The target is a winged helix-turn-helix domain-containing protein from Balneolaceae.

Target sequence: MNSSKKKIQIKQVLDELKQEPATSMMLSIRTGILRCNCTRYLNKLEGQGRVTVTKEDKCAVTGYTAKYYSAKPEHFPPETQSNLFGPQRCQV

Starting antibody Fv, with heavy (HC) and light (LC) chains each numbered sequentially: VH: QVQLQESGPGLVAPSQSLSITCTVSGFSLTSYNVNWVRQPPGKGLEWLGMIWRNGDLNYNSALKSRLSISKDNSKSQVFLKMNSLHTDDTARYYCARERLPYLNYWGQGTTVTVSS VL: DIVLTQSPASLSASVGETVTITCRASGNIGIWLAWYQQKQGKSPQLLVYYVSRLADGVPSRFSGSGSGTQYSLKINSLQPDDFGSYYCQHQDDDAVTFGGGTKLEIK

Modelled complex:
Amino acid sequence: MNSSKKKIQIKQVLDELKQEPATSMMLSIRTGILRCNCTRYLNKLEGQGRVTVTKEDKCAVTGYTAKYYSAKPEHFPPETQSNLFGPQRCQV
Amino acid sequence: QVQLQESGPGLVAPSQSLSITCTVSGFSLTSYNVNWVRQPPGKGLEWLGMIWRNGDLNYNSALKSRLSISKDNSKSQVFLKMNSLHTDDTARYYCARERLPYLNYWGQGTTVTVSS
Amino acid sequence: DIVLTQSPASLSASVGETVTITCRASGNIGIWLAWYQQKQGKSPQLLVYYVSRLADGVPSRFSGSGSGTQYSLKINSLQPDDFGSYYCQHQDDDAVTFGGGTKLEIK
């Protein structure tokens, strides 16, 4: 697969996950991308921090327990407690 | 706590290469992405590129042929290299920690002047 | 690639006034917009993310709003410490883009 086609497919997967969480099989069904490629793209995107696993639950397609991935901001775990501005004097 | 500090050459001749090191502390390079941003004197911010926590790379498309970003996770260092320098590359260069989609910690920046 | 156009490029205002800075995107960017404040001689600092969420420690007189292609940063009751430059920022899948900046001068 050439880099242009791979880039398009990764974007399709990411765009789906910006709308709602999905398993690799759900993504494959929705996008038409082979499941093995969806799994590779999910591994890449998770490794980059662009997606996160929200739950492990029965897949709506297969009925087997699978990871649900998401790219929605509210689904990412909070940062370790490090204040962006640090401890502030009271007057702030 | 979280700190980023850029270290660069200060003055560089045209046509030569620029190398800047971003040394980080208070976080792991395997957990956060790092971006490079520059600012010419009196002008706005220009994104140069980034290295993702897993080592993947993206570059500003207009500069891609001249840029190289890498890191050493064990040394907590991120590297920027730019080839074929022009006087227009004179700027303050920043590294910044990202947690998508925002750059929440910035280094102080280092000024690089490209002059004969 | 998305282009961000900020306006105005510069403005002057008095302490206590309310100002609004705008950022127009060349395409729909949804919630994927942040604002940065840069005081003279300092590094940029994150001010607002996801359009309207204030970064920790940012005073509530700052507010962000917008959707689609049009976004605004509003500063109520302007303080002397607010002068400097403001940049909007978008990140899509592969690229980070900044607006051209707005310089805010306090009279």

All structures and changes in binding described here are computed, not measured.

The first variant carries HC D56S. In the starting design, this CDR-H2 aspartate forms a salt bridge with target K44 and a hydrogen bond to target Q48, both on a helix. The variant is predicted to underperform the starting design by a wide margin, and no reliable pose emerges. Serine is shorter and uncharged, so the lost pairing with the lysine is a likely cause.

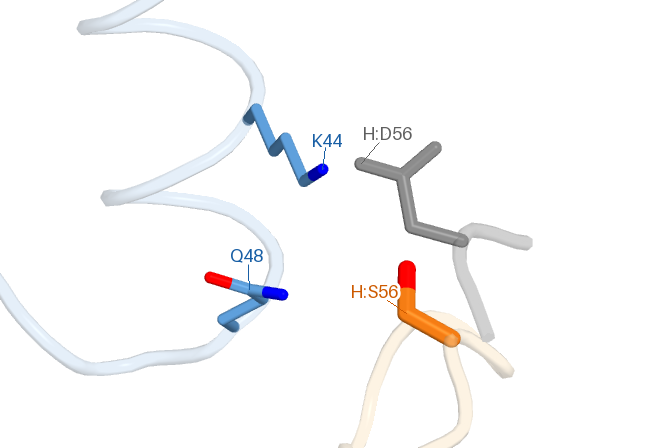
HC D56S beside target K44 and Q48, with the old side chain gray, the new one orange and target residues blue. Only one of the repeated predictions is pictured each time, with dashes for its possible hydrogen bonds; a bond that most other predictions lack is treated as absent in the text.

The next variant is LC W32F + D56E + D93P. W32, in CDR-L1, rests against target K18 and P73, while D56, in CDR-L2, has no stable partner. D93, in CDR-L3, pairs with target K11 and hydrogen-bonds through its backbone to target R50. The predicted effect on binding, judged against the incumbent (the best design so far), is a large reduction. The complex cannot be placed with confidence. A smaller ring or proline's constrained backbone could each be responsible.

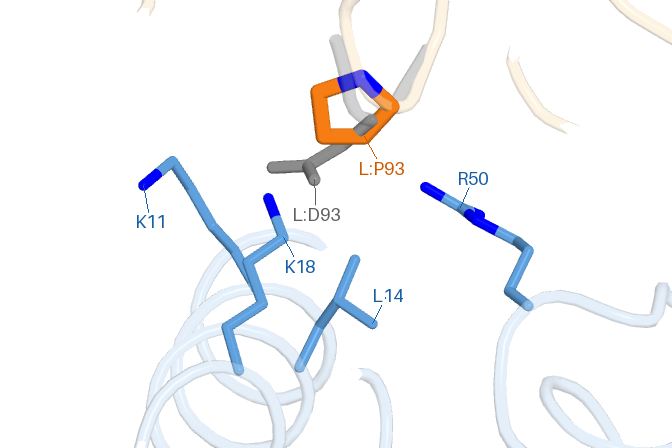
LC D93P with target K11, L14, K18 and R50.

LC D56Q, on its own, removes the charge from that unpartnered CDR-L2 position. We would expect binding on par with the incumbent's. Glutamine finds no lasting contact either, which suggests that this charge contributes little.

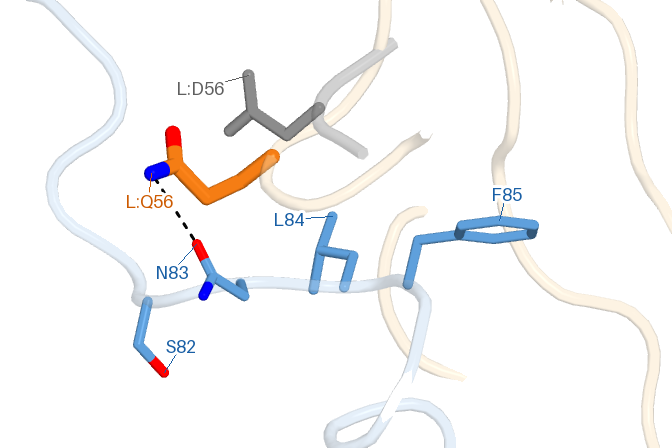
LC D56Q with target S82, N83, L84 and F85.

HC N33D + LC D56Y + LC D93Y alters a CDR-H1 asparagine that grazes target Q48, the free CDR-L2 aspartate, and the partner of target K11 and R50. The predicted verdict is a severely impaired binder. In a shifted pose, HC D33 and E98 both pair with target R50. LC Y93 lies against target I10, K11, L14 and L45 and hydrogen-bonds to Q48, while LC Y56 stays free. However, HC R53 trades its hydrogen bonds to the target's E46 and G47 backbone for one to Q48, and comes close to the like-charged target R50. That disturbance of CDR-H2 may outweigh the gains.

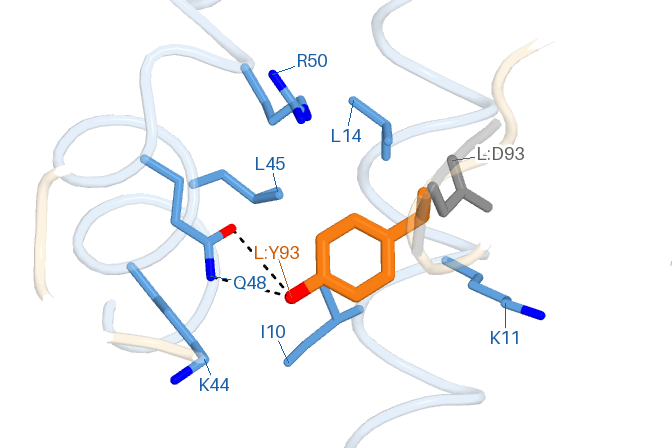
LC D93Y with target I10, K11, L14, K44, L45, Q48 and R50.

HC Y102F takes the hydroxyl off a CDR-H3 residue with no persistent target contact. In the prediction, it matches the incumbent. Phenylalanine is equally unengaged, although the pose moves and HC L100 meets target G49. The hydroxyl appears dispensable.

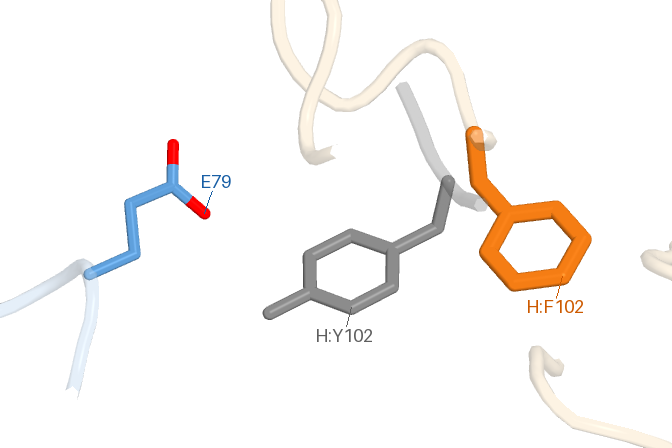
HC Y102F with target E79.

In HC W52D + HC Y105L + LC D56R, only the CDR-H2 tryptophan starts with steady contacts, lying against target Q48 and R50. The computed effect is a steep reduction in binding, with no dependable pose. Loss of the broad aromatic surface is the most plausible cause, though it is not tested alone.

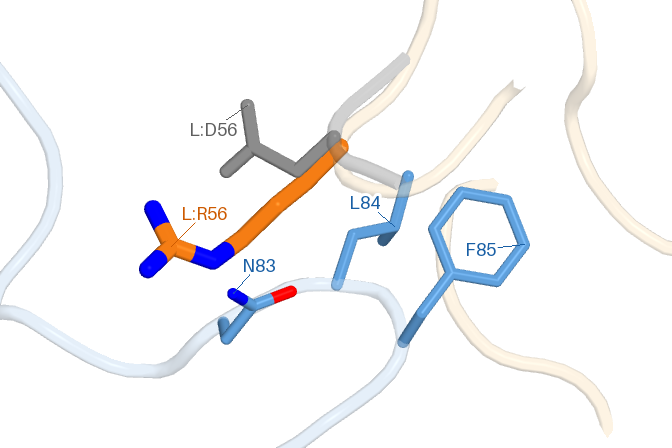
LC D56R, overlaid on the incumbent's pose, with target N83, L84 and F85.

HC R53F + D56S + L100M changes three contacting residues. R53, in CDR-H2, hydrogen-bonds to the backbone of target E46 and G47 and leans on Q48 and G49. D56 holds target K44 and Q48, and L100, in CDR-H3, touches target R50. Binding is expected to be far weaker than the incumbent's, and the pose is unresolved. A phenyl ring cannot donate arginine's hydrogen bonds, but D56S alone already produces such a result, so the other mutations cannot be judged.

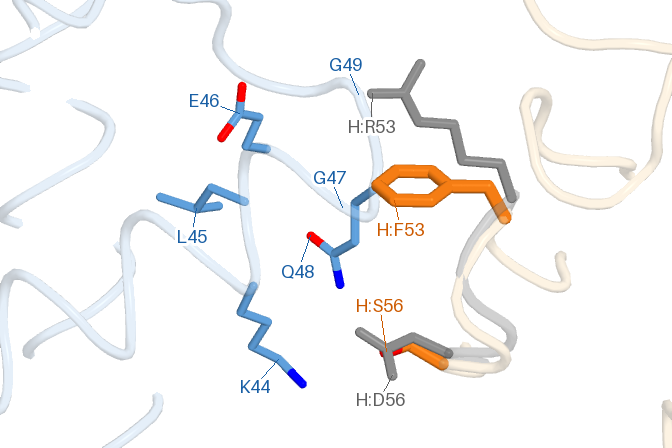
HC R53F and D56S, overlaid on the incumbent's pose, with target K44, L45, E46, G47, Q48 and G49.

HC W52Y exchanges the ring that lies against target Q48 and R50 for a smaller one. The predicted verdict is an improved binder, which becomes the incumbent. Tyrosine keeps both contacts while the pose adjusts: HC L100 moves from target R50 to F76, and LC D93 gives up its backbone hydrogen bond to R50. The smaller ring may allow a better fit, with leucine settling on a more suitably hydrophobic partner.

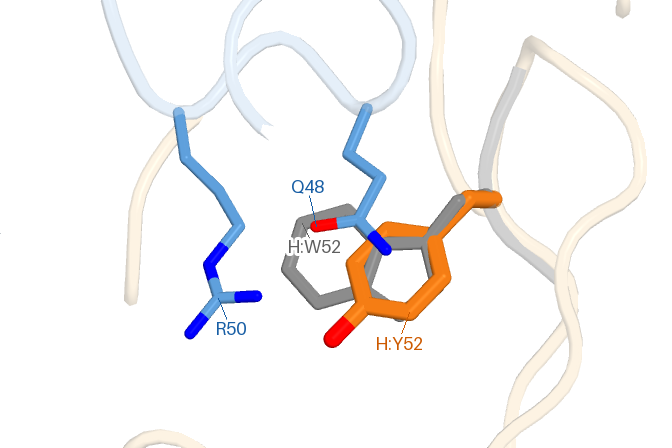
HC W52Y with target Q48 and R50.

On this background comes HC P101S + LC Q91E + LC D93S. P101, in CDR-H3, and Q91, in CDR-L3, have no regular partners, while D93 now rests on target K11 and forms a salt bridge with R50. This set is predicted to outperform the incumbent by a wide margin, and all three mutations are carried forward. LC S93 stays against target K11 and restores the backbone hydrogen bond to R50, LC E91 just brushes target K18, and HC S101 remains free. The pose shifts, costing HC N33 a hydrogen bond to the target's Q48 backbone and bringing framework HC K64 near the like-charged target K7. A compact serine may seat CDR-L3 better, but the contacts do not fully explain the gain, and no single mutation can be credited.

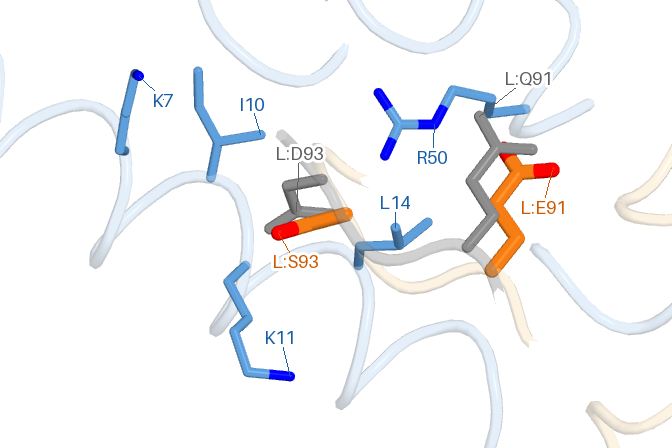
LC D93S and Q91E with target K7, I10, K11, L14 and R50.

HC Y105K + LC Y50V + LC D92E replaces an unengaged CDR-H3 tyrosine, a CDR-L2 tyrosine on target P73, and a CDR-L3 aspartate that skims target R50. The modelled effect on binding is a reduction. LC E92 gains a salt bridge to target K11, and HC K105 finds no partner. LC V50 still touches target P73, which gains HC L100 as a neighbor but loses LC I31. Aromatic rings stack well on proline, so valine may be the poorer cover.

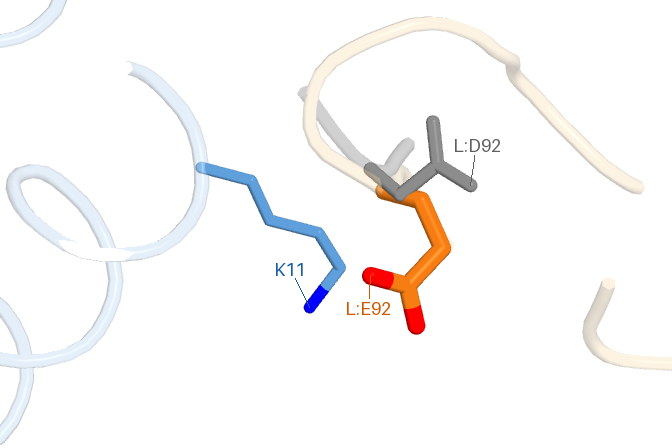
LC D92E with target K11.

HC Y32N + HC R99S + LC S93G shortens three side chains. Y32, in CDR-H1, and R99, in CDR-H3, both lie against target E79 and hydrogen-bond to that loop's backbone, at E79 and P77 respectively. S93 contacts target K11 and R50. We would expect weaker binding than the incumbent's. Both new HC residues disengage, and LC G93 keeps only its backbone bond to target R50. The shifted pose adds contacts, including a salt bridge from LC E91 to target R50, but these apparently cannot offset the looser hold on the loop and K11.

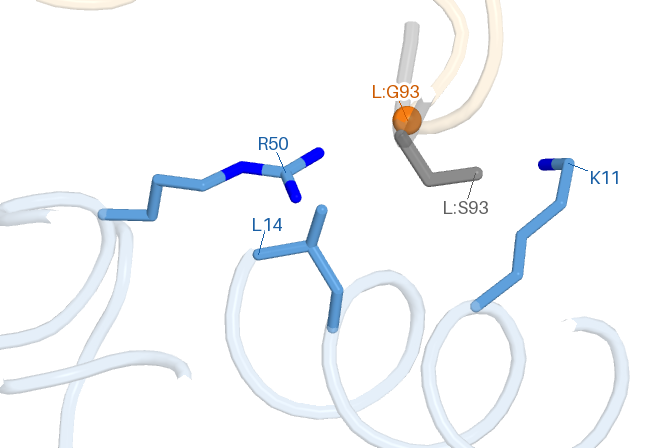
LC S93G with target K11, L14 and R50.

HC L100I moves the branch point of the side chain resting on target F76. The predicted verdict is an equivalent binder, so leucine stays. Isoleucine keeps the contact, suggesting that either hydrophobic shape serves. HC N33 regains its bond to the target's Q48 backbone, as it also does in the two preceding variants, so that bond is a poor guide to outcome.

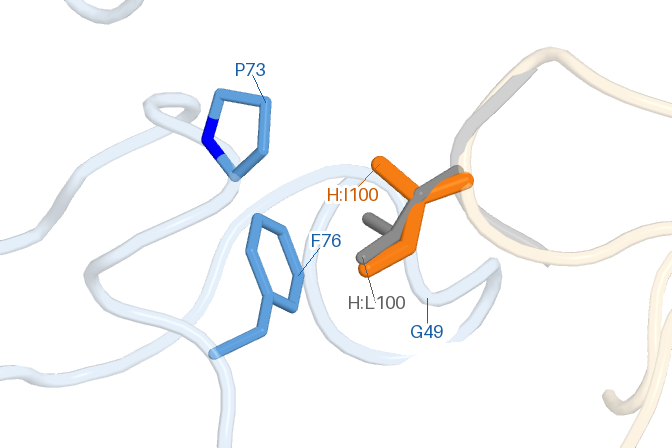
HC L100I with target G49, P73 and F76.

HC Y52Q + R53Q + D56E rewrites the CDR-H2 residues that grip target K44 and E46 through R50, including a tyrosine that in the incumbent also hydrogen-bonds to R50. The set is predicted to fall far short of the incumbent and yields no trustworthy pose. All three replacements are polar, and glutamate keeps the charge, so polarity alone seems insufficient without the right shape and reach.

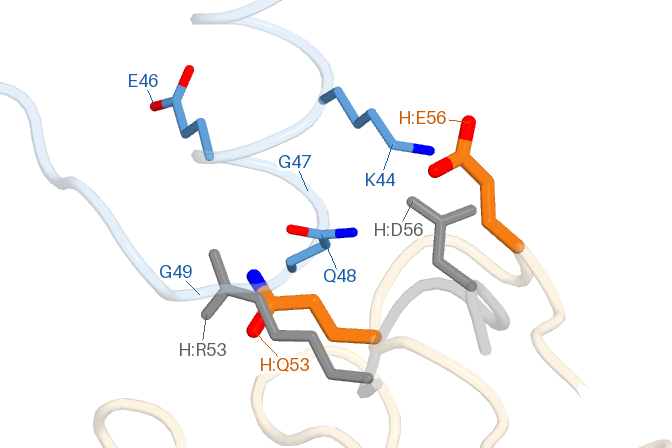
HC R53Q and D56E with target K44, E46, G47, Q48 and G49.

LC Y50M changes only the tyrosine on target P73. Its predicted effect is a reduction in binding. Methionine still reaches the proline, but a flexible chain probably fits it less well than a flat ring, consistent with the earlier valine variant.

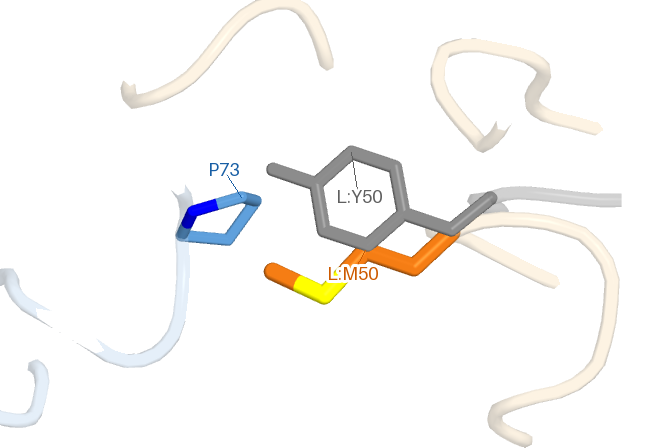
LC Y50M with target P73.

HC N104L replaces a CDR-H3 asparagine that hydrogen-bonds to target E79. Expected binding is level with the incumbent's, and the mutation is not kept. Leucine makes no steady contact, while LC D94 pairs with target K7 and the HC N33 bond returns. The lost hydrogen bond may be compensated, or simply minor because other residues also hold target E79.

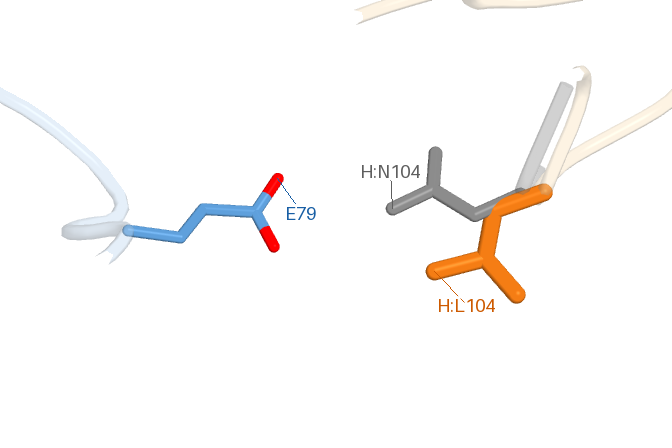
HC N104L with target E79.

HC Y52L + HC N54L + LC S93V puts aliphatic groups at three sites. Y52 contacts target Q48 and R50, its CDR-H2 neighbor N54 lies on target G47 and Q48, and S93 meets target K11 and R50. The computed verdict is a greatly impaired binder. The pose slides, taking HC L52 to target K44 and HC L54 to target R40 and N43. LC V93 touches target I10 and K11 and forms backbone hydrogen bonds with K44 and Q48. HC Y32, R53 and D56 each lose packing, which suggests that the new contacts reflect a poorer alignment.

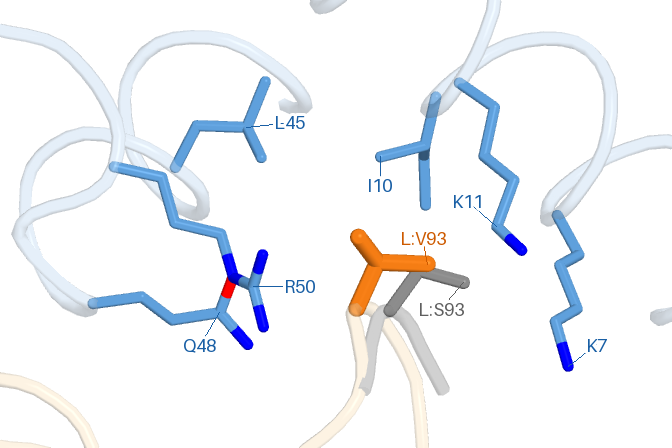
LC S93V, with the earlier binder overlaid on the variant's pose, beside target K7, I10, K11, L45, Q48 and R50.

The best design overall carries HC W52Y + HC P101S + LC Q91E + LC D93S. It is predicted to bind far better than the starting design, with a confidently modelled interface.

Final sequence: VH: QVQLQESGPGLVAPSQSLSITCTVSGFSLTSYNVNWVRQPPGKGLEWLGMIYRNGDLNYNSALKSRLSISKDNSKSQVFLKMNSLHTDDTARYYCARERLSYLNYWGQGTTVTVSS VL: DIVLTQSPASLSASVGETVTITCRASGNIGIWLAWYQQKQGKSPQLLVYYVSRLADGVPSRFSGSGSGTQYSLKINSLQPDDFGSYYCQHEDSDAVTFGGGTKLEIK

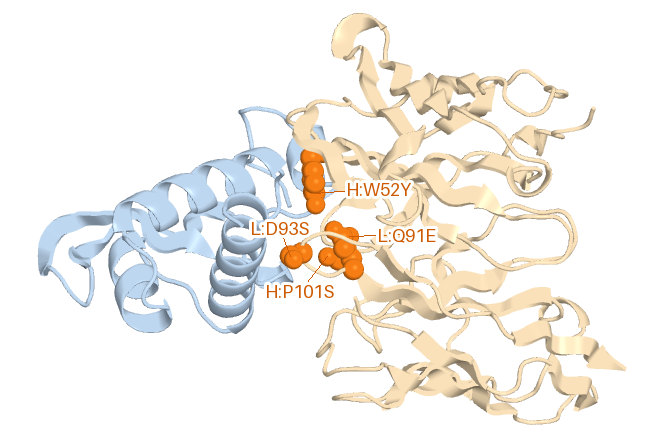
The whole final complex, with the target pale blue, the binder pale orange and side chains that differ from the start as orange spheres.

The predictions favor a binder whose CDR-H2 fits closely around the target stretch from K44 to R50. HC 56 calls for an aspartate facing target K44, and HC 52 for an aromatic ring on target Q48 and R50, with tyrosine preferred to tryptophan. HC R53 and N54 complete this patch, although neither is varied alone.

Beyond it, the models favor tyrosine at LC 50 on target P73, with LC I31 and W32 alongside, and leucine or isoleucine at HC 100 on target F76. HC Y32, R97 and R99 hold the target's P77–E79 loop, where HC N104 appears optional. Serine at LC 93, beside target K11 and R50, is favored in the company of LC E91 and HC S101. The single changes at LC 56 and HC 102 make little predicted difference.

The changes to avoid are removing the HC 56 charge and giving up the ring at LC 50. On less direct evidence, so are nonaromatic residues at HC 52 and proline or larger side chains at LC 93. Extra salt bridges offer no assurance of stronger predicted binding when they come at the expense of the existing fit.